Interviewer: What surface does this nanobody cover?

Designer: A patch of an SRPBCC domain-containing protein from the Terrabacteria group, where methionine-rich strands meet loops and helices. The structures, like every change in binding, are predictions rather than measurements.

Interviewer: Numbering runs sequentially along each chain, without an antibody scheme.

The target is: MSDGTTAKDAVVIERSFDAPVGLVWQMWTNPEHFKKWYGPHGFTVPVAQMDVRVGGKRLVCMEMQTPDGSMKMWTTGEYTEIVPNERLVYTDSPADENGNVVSPSVYGMPEGFPATTEVTVVLEELGGRTKMVMTHAGMPADSGAGGGWEQSFAKMADHIKAVLNS

The starting binder is: EVQLQASGGGLVQAGGSLRLSCAASGSISGRYTMAWYRQSPGKERELVAKSYFVINYYADSVKGRFTISNDAAKNTVDLQMNSLKPEDTAVYYCNAEKVPVSEDDSDAYNVWGQGTQVTVSS

A model of the two together, with the target as the first chain:
């Protein structure tokens, strides 16, 4: 069995935030915070339905307005592990607005793109800062998703700063 | 300053294929949607396909026939056009549109390549 199966098909991002772990946890678990940062630059989150408990469902829409209409993507999933302030795991699949899983091709994704992937968030508080490691398992490393996550986390950092200064 | 160079146009018989290529100079990574537009004689310029990260959109008239793709190593955005029809005849334009930044500068910045003619004969 090859050692490289998970590393080849995952996006892994480590990032630190100047915030206590509880606030970073709220960024992922409170829809009113999540809606402020999720999605690459230009996207907003008109819908974030997040039942944050093991077995709870999520339905998220991100949307970007362009001059010729909007680009929307619905995703759905289920929370599978929750350790408050430490670890969050959920599944992620392309969806329609009613939460039904759809083929990735509905959003123009290439043939063979995975229908269901998994996001793991691990948090550790270190000296008043929070270290986060996010793993998006099943997501091809060359898919561009890593760049999208990095842009989202830049927005999260900005939102955290705004919350702390309010 | 970003500049775009579109190429690959030509004359083709109906049912044929062409591949258009858009080469970008300067930094477009992560800040622009990339798109192909076309303009037929007597009509307004219309969106053909658009790409941002893993999300691609196609006009209904080209779905299933055209494929937009990025090559990050070559800094290009291509449009593979299959099963071409006479109504696909147009000048095709590559476009990079700056995405709006949340809660600050909403002014869009557009970069257009020179057009490349596609002519589909019956």
């Amino acid at each position: 069995m090859s050692d490289g199966t998970t590393a080849k098909d995952a996006v892994v991002i480590e990032r630190s935030f100047d915030a206590p772990v509880g606030l970073v946890w709220q960024m992922w678990t409170n829809p009113e915070h999540f809606k402020k940062w999720y999605g690459p630059h230009g996207f907003t989150v008109p819908v974030a339905q997040m039942d944050v408990r093991v077995g709870g469902k999520r339905l998220v829409c991100m949307e970007m307005q362009t001059p010729d209409g909007s680009m929307k993507m619905w995703t759905t999933g289920e929370y599978t592990e929750i350790v408050p302030n430490e670890r969050l795991v959920y599944t992620d699949s392309p969806a329609d607005e009613n939460g039904n899983v759809v083929s990735p091709s509905v959003y123009g994704m290439p043939e063979g793109f995975p229908a269901t992937t998994e996001v793991t968030v691990v948090l550790e508080e270190l000296g008043g800062r929070t270290k986060m490691v996010m793993t998006h398992a099943g997501m091809p490393a060359d898919s561009g998703a890593g760049g999208g996550w990095e842009q989202s986390f830049a927005k999260m950092a900005d939102h955290i700063k705004a919350v702390l200064n309010s | 300053e970003v500049q775009l160079q579109a190429s690959g146009g030509g004359l083709v018989q109906a049912g044929g294929s062409l591949r258009l290529s858009c080469a970008a100079s300067g930094s477009i990574s992560g800040r622009y949607t990339m798109a192909w537009y076309r303009q037929s004689p007597g009509k307004e310029r219309e969106l053909v396909a658009k790409s941002y990260f893993v999300i691609n959109y196609y006009a209904d008239s080209v779905k299933g026939r055209f494929t937009i793709s990025n090559d990050a190593a070559k800094n290009t955005v291509d449009l593979q056009m299959n099963s071409l029809k006479p109504e696909d005849t147009a000048v095709y334009y590559c476009n990079a549109e700056k995405v709006p930044v949340s809660e600050d500068d909403s002014d869009a910045y557009n970069v257009w390549g020179q057009g490349t003619q596609v002519t589909v004969s019956s």

Does threonine in place of Val101, in the binder's CDR3, reduce its predicted hold?

Designer: No, the modelled hold is about the same. Valine has no steady contact, while the similarly sized threonine rests against target His41 without evident benefit. The starting design remains the incumbent, our best so far.

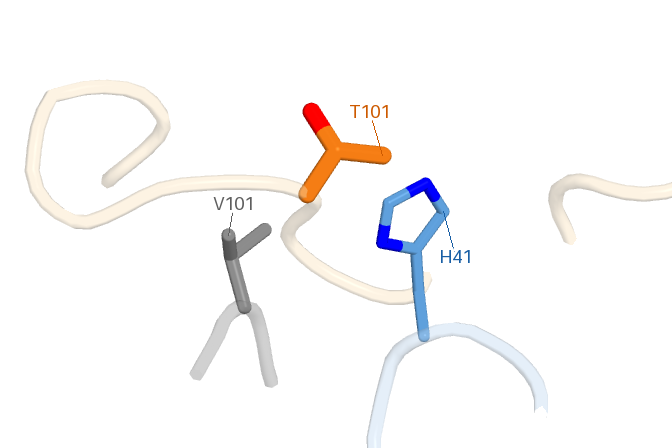
Threonine (orange) in place of Val101 (gray), with target His41 (blue). Here and below, any dashes link polar atoms that lie close in one sampled model; the text goes by what most predictions agree on, which may be fewer bonds.

Interviewer: Does leucine in place of Tyr52, in CDR2, compromise predicted binding?

Designer: No, it's a large computed improvement, and this variant becomes the incumbent. Tyrosine lies against target Pro40, Phe43 and Met64, hydrogen-bonding to Gln151 and the His41 backbone. Leucine gives up those bonds and nestles among target Phe43, Met64 and Met71, a greasy patch that probably suits a smaller aliphatic side chain. The pose also shifts: binder Thr33 gains a hydrogen bond to target Gln151, while binder Lys50 loses its salt bridge with target Asp68.

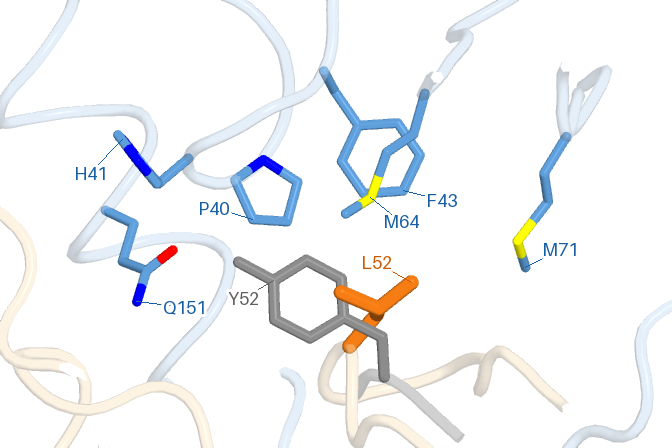
Leucine in place of Tyr52, with target Phe43, Met64 and Met71.

Interviewer: Does lysine in place of Tyr57, also in CDR2, sacrifice predicted strength?

Designer: Yes, the predicted loss is large. Tyrosine touches target Thr66, Pro67 and Met71 and hydrogen-bonds to Asp68. Lysine, in a shifted pose, keeps only Met71. Its flexible chain apparently cannot replace the ring, despite a charge complementary to Asp68.

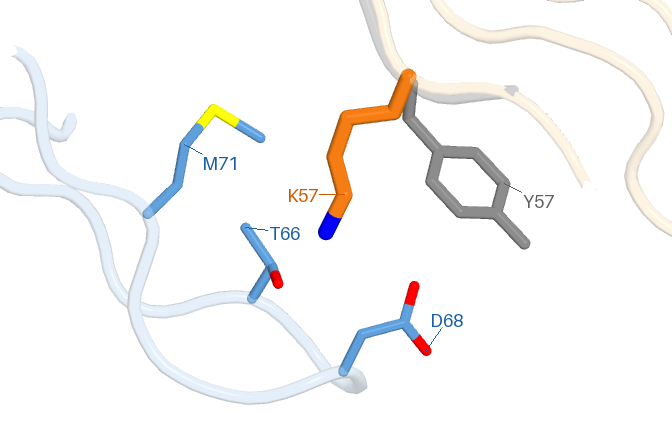
Lysine in place of Tyr57, poses overlaid, with target Thr66, Asp68 and Met71.

Interviewer: Take arginine in place of Ile55 in CDR2, with glutamine in place of Ser102 and threonine in place of Asp104 in CDR3. Does the modelled association weaken or strengthen?

Designer: It's predicted to weaken. Isoleucine sits among target Met71, Met73 and Met109; arginine trades Met71 for Met62 and Tyr107, bringing charge into hydrophobic surroundings. Binder position 102 loses a marginal contact, and 104 its salt bridge with target Lys161. Any of these could contribute.

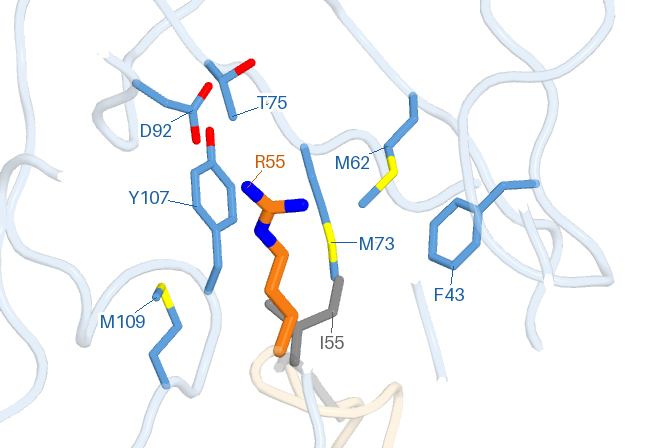
Arginine in place of Ile55, with target Met62, Met73, Tyr107 and Met109.

Interviewer: Would aspartate in place of both Lys50 and Ser102, with phenylalanine in place of Leu52, be expected to hurt how the binder sticks?

Designer: Yes, it's predicted to hurt. Phenylalanine keeps leucine's partners, but the aspartates, in CDR2 and CDR3, lose faint contacts with target Met64 and Asp158. Binder Ile55 also leaves target Met71. Added bulk and altered charge can't be separated here.

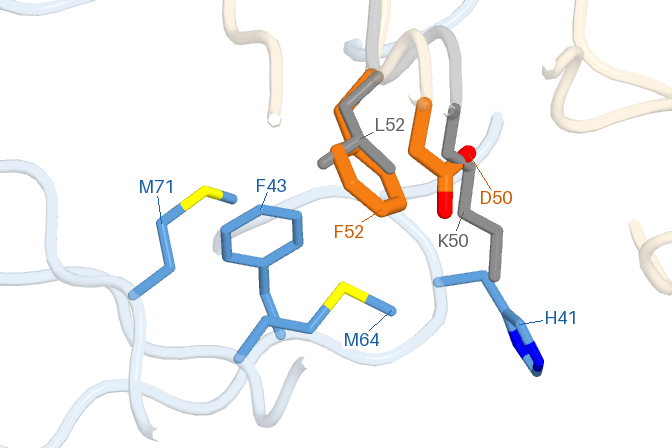
Phenylalanine in place of Leu52 and aspartate in place of Lys50, with target Phe43, Met64 and Met71.

Interviewer: Is the predicted hold reduced by asparagine in place of CDR1's Gly30, tyrosine in place of Leu52 and phenylalanine in place of Tyr57?

Designer: Yes, the computed hold drops sharply. The pose moves, although asparagine preserves glycine's backbone hydrogen bond to target Gln151. Binder Tyr52 loses target Met71, while Phe57, lacking the hydroxyl that bonded to target Asp68, touches only Met71. Both aromatic edits are plausible causes.

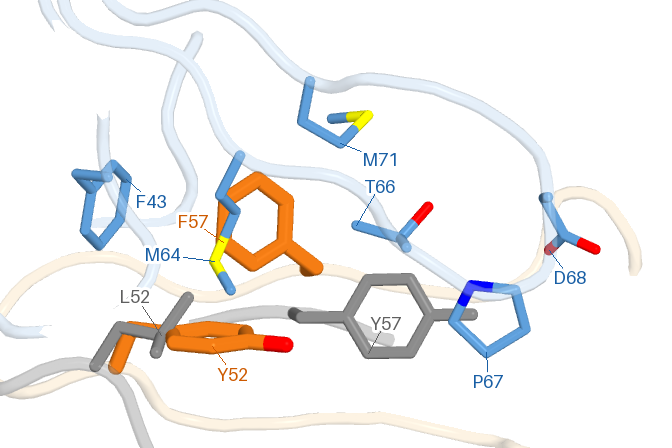
Phenylalanine in place of Tyr57 and tyrosine in place of Leu52, with target Phe43, Asp68 and Met71.

Interviewer: Does asparagine in place of both Gly30 and Ser102, with lysine in place of CDR1's Thr33, compromise modelled binding?

Designer: Yes, severely, in the prediction. Binder positions 30 and 33 both lose hydrogen bonds to target Gln151. Asn30 instead meets target Gly147 and Glu150, Lys33 bonds to the target's His41 backbone, and Asn102 only grazes the surface. The longer CDR1 side chains may fit poorly, but neither is isolated.

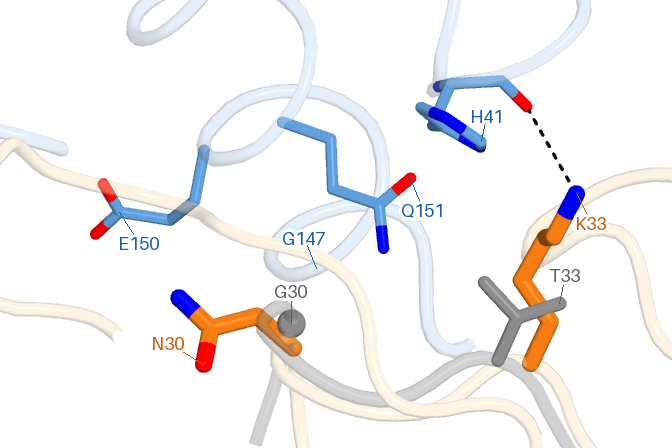
Asparagine in place of Gly30 and lysine in place of Thr33, with target His41, Gly147, Glu150 and Gln151.

Interviewer: Does asparagine in place of Tyr57 sacrifice computed strength?

Designer: Yes, predicted strength falls steeply. No reliable pose emerges, so the new contacts are unknown. Asparagine can hydrogen-bond, but is probably too short to reproduce tyrosine's fit against the target's Thr66 to Asp68 loop.

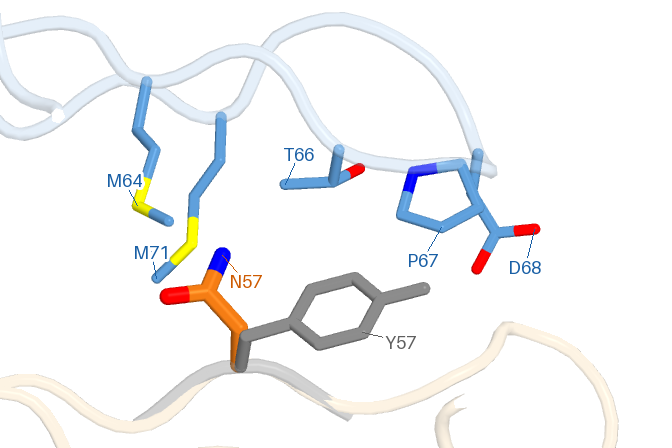
Asparagine in place of Tyr57, laid onto the incumbent's pose, with target Thr66, Pro67 and Asp68.

Interviewer: Consider valine in place of Tyr57, with tyrosine in place of both Ala59 in CDR2 and Pro100 in CDR3. Is the predicted association weaker or stronger?

Designer: Much weaker, as modelled. The new tyrosines reach target Asp68 and Glu150, respectively, where their predecessors made only glancing contacts. Valine, however, retains only target Met71. Rings added elsewhere don't appear to compensate.

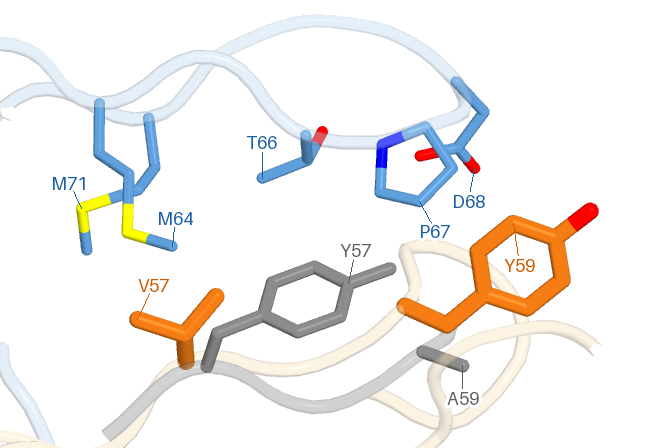
Valine in place of Tyr57 and tyrosine in place of Ala59, with target Pro67, Asp68 and Met71.

Interviewer: Would isoleucine in place of Val101 hurt how the modelled binder sticks?

Designer: No real effect is expected. In the incumbent, valine leans on target Ala154, and the slightly larger isoleucine does likewise. Valine stays.

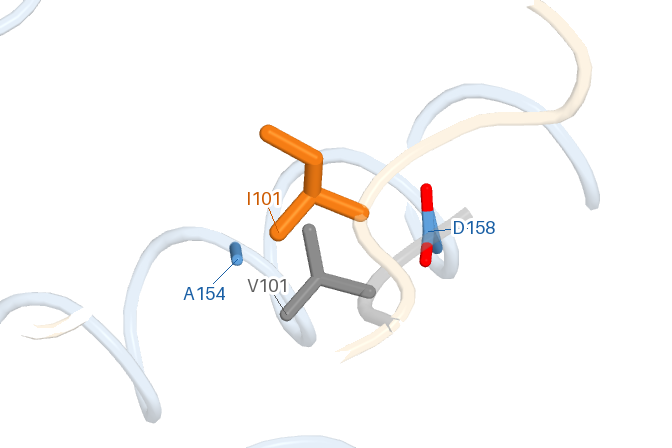
Isoleucine in place of Val101, with target Ala154 and Asp158.

Interviewer: Do leucine in place of Gly30, isoleucine in place of CDR2's Val54 and serine in place of Tyr57 reduce the predicted hold?

Designer: Yes, the modelled hold is far weaker. The pose shifts, and little serine finds no steady partner. Leucine touches target Gln151 without glycine's backbone bond. Isoleucine keeps target Met109 and adds Met73, but loses Phe113, Met139 and Ala145. The cost may be shared.

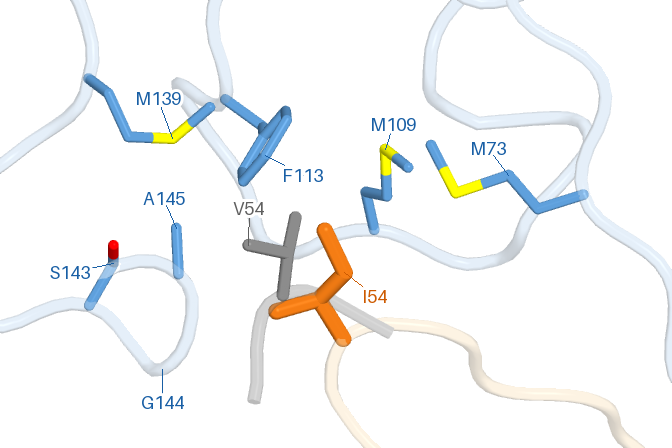
Isoleucine in place of Val54, with target Met73, Met109, Phe113 and Met139.

Interviewer: Does tyrosine in place of Ile55 compromise predicted binding relative to the incumbent?

Designer: Yes, computed binding suffers. Like arginine earlier, tyrosine exchanges target Met71 for Met62 and Tyr107. Since it's uncharged, this suggests that shape matters here, with compact isoleucine fitting the methionines better.

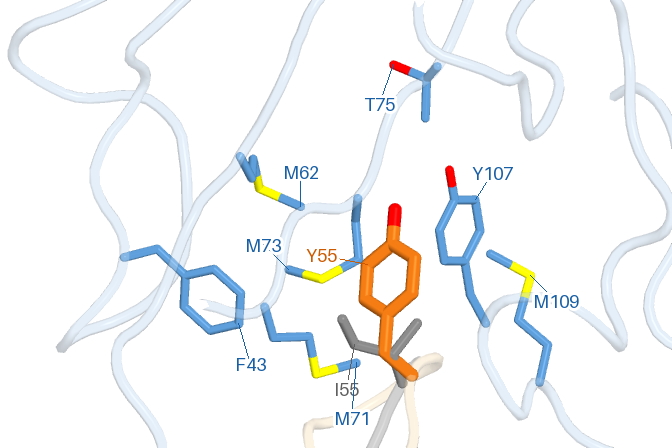
Tyrosine in place of Ile55, with target Met62, Met71, Met73 and Tyr107.

Interviewer: Take lysine in place of Arg31 in CDR1, with aspartate in place of Glu103 and glutamate in place of Ala108 in CDR3. Is predicted strength sacrificed?

Designer: No, predicted strength improves, and this variant becomes the incumbent. None of the old residues has a steady contact. Asp103 now forms a salt bridge with target Lys161, though near the target's like-charged Asp158. Glu108 brushes target His41, Lys31 stays unengaged, and the backbone of binder Val101 hydrogen-bonds to target Arg15. The new polar contacts may explain the gain, but no single edit can take credit.

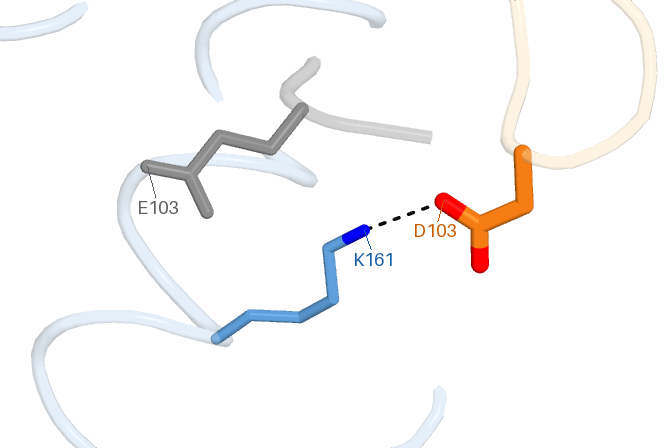
Aspartate in place of Glu103, poses overlaid, with target Lys161.

Interviewer: Does tryptophan in place of Phe53, in CDR2, weaken or strengthen the computed association?

Designer: It's predicted to weaken it greatly. Phenylalanine lies against target Pro40, Gly144, Gly147, Gly148 and Gln151, where glycines let a flat ring approach the backbone. Tryptophan reaches new target residues, including Tyr38 and Trp149, but binder Gly30 loses its bond to target Gln151, and binder Leu52 leaves target Met71. The larger ring probably disturbs the surrounding fit.

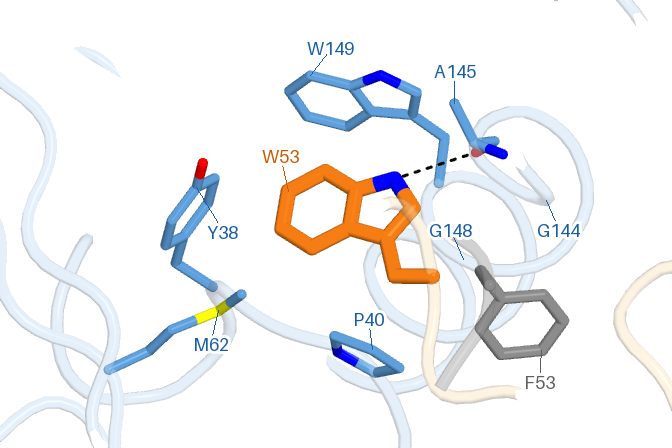
Tryptophan in place of Phe53, with target Tyr38, Pro40, Gly148 and Trp149.

Interviewer: Would leucine in place of both Gly30 and Tyr32 in CDR1, with valine in place of CDR2's Tyr58, hurt predicted binding?

Designer: No, the prediction is about level, so the incumbent stays. Both leucines lose their predecessors' contact with target Gln151, and valine still skims target Asp68. Binder Thr33 also loses its Gln151 bond, but a new salt bridge from binder Lys31 to target Glu150 may offset the losses.

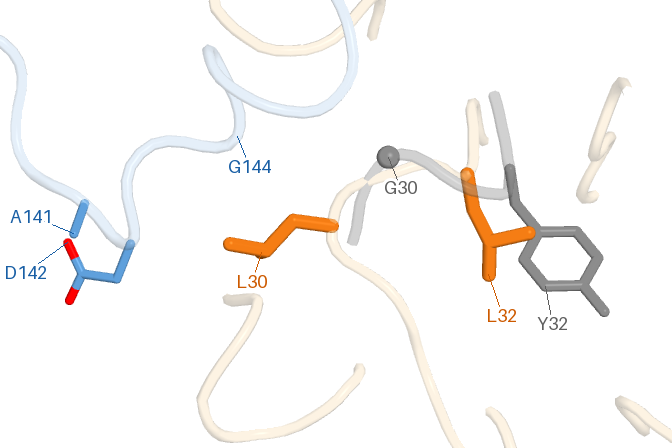
Leucine in place of Gly30 and Tyr32, poses overlaid, with target Ala141, Asp142 and Gly144.

Interviewer: Does tyrosine in place of Val101 reduce the modelled hold?

Designer: Yes, the predicted hold is reduced. Tyrosine touches target Ala154, but valine's backbone hydrogen bond to target Arg15 disappears. Threonine and isoleucine were tolerated in earlier incumbents, so the bulky ring may displace the loop.

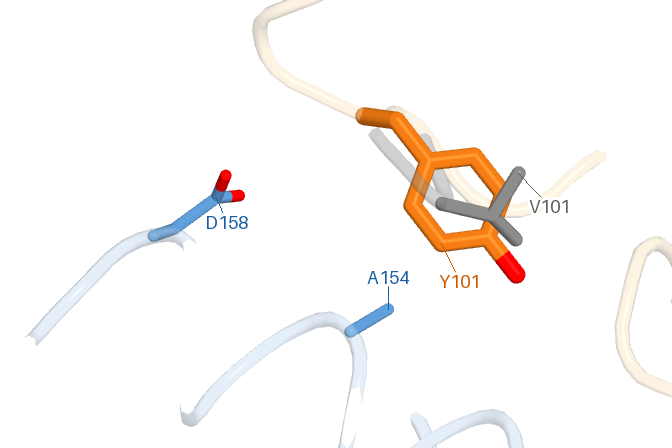
Tyrosine in place of Val101, poses overlaid, with target Ala154 and Asp158.

Interviewer: Which design comes out best overall?

Designer: The one carrying Leu52, Lys31, Asp103 and Glu108, predicted to bind far better than the start, with a confidently modelled interface.

Its sequence is: EVQLQASGGGLVQAGGSLRLSCAASGSISGKYTMAWYRQSPGKERELVAKSLFVINYYADSVKGRFTISNDAAKNTVDLQMNSLKPEDTAVYYCNAEKVPVSDDDSDEYNVWGQGTQVTVSS

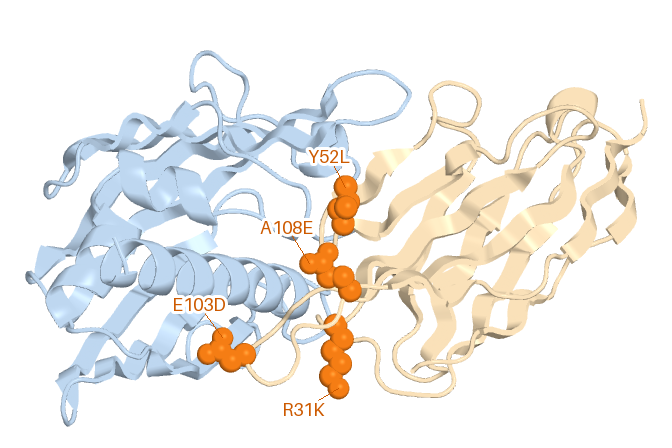
The final complex, with the target pale blue, the binder pale orange and changed side chains as orange spheres.

Interviewer: What does this target want from a binder?

Designer: The predictions favor a closely fitted, hydrophobic CDR2. That means compact aliphatic side chains at binder positions 52, 54 and 55 against the target's methionines and phenylalanines, and phenylalanine at 53 against its glycine-rich stretch. Binder Tyr57 supplies both a ring and a hydroxyl for the target's Asp68 loop; every variant replacing it fares far worse.

Around that core, they favor a modest side chain at binder position 101 and, tentatively, aspartate at 103 near target Lys161. Binder Gly30 and Thr33 hydrogen-bond to target Gln151, though one variant loses both bonds without net cost. The predictions argue against enlarging binder positions 52, 53 or 55, or putting tyrosine at 101, even when the bigger side chain reaches new partners.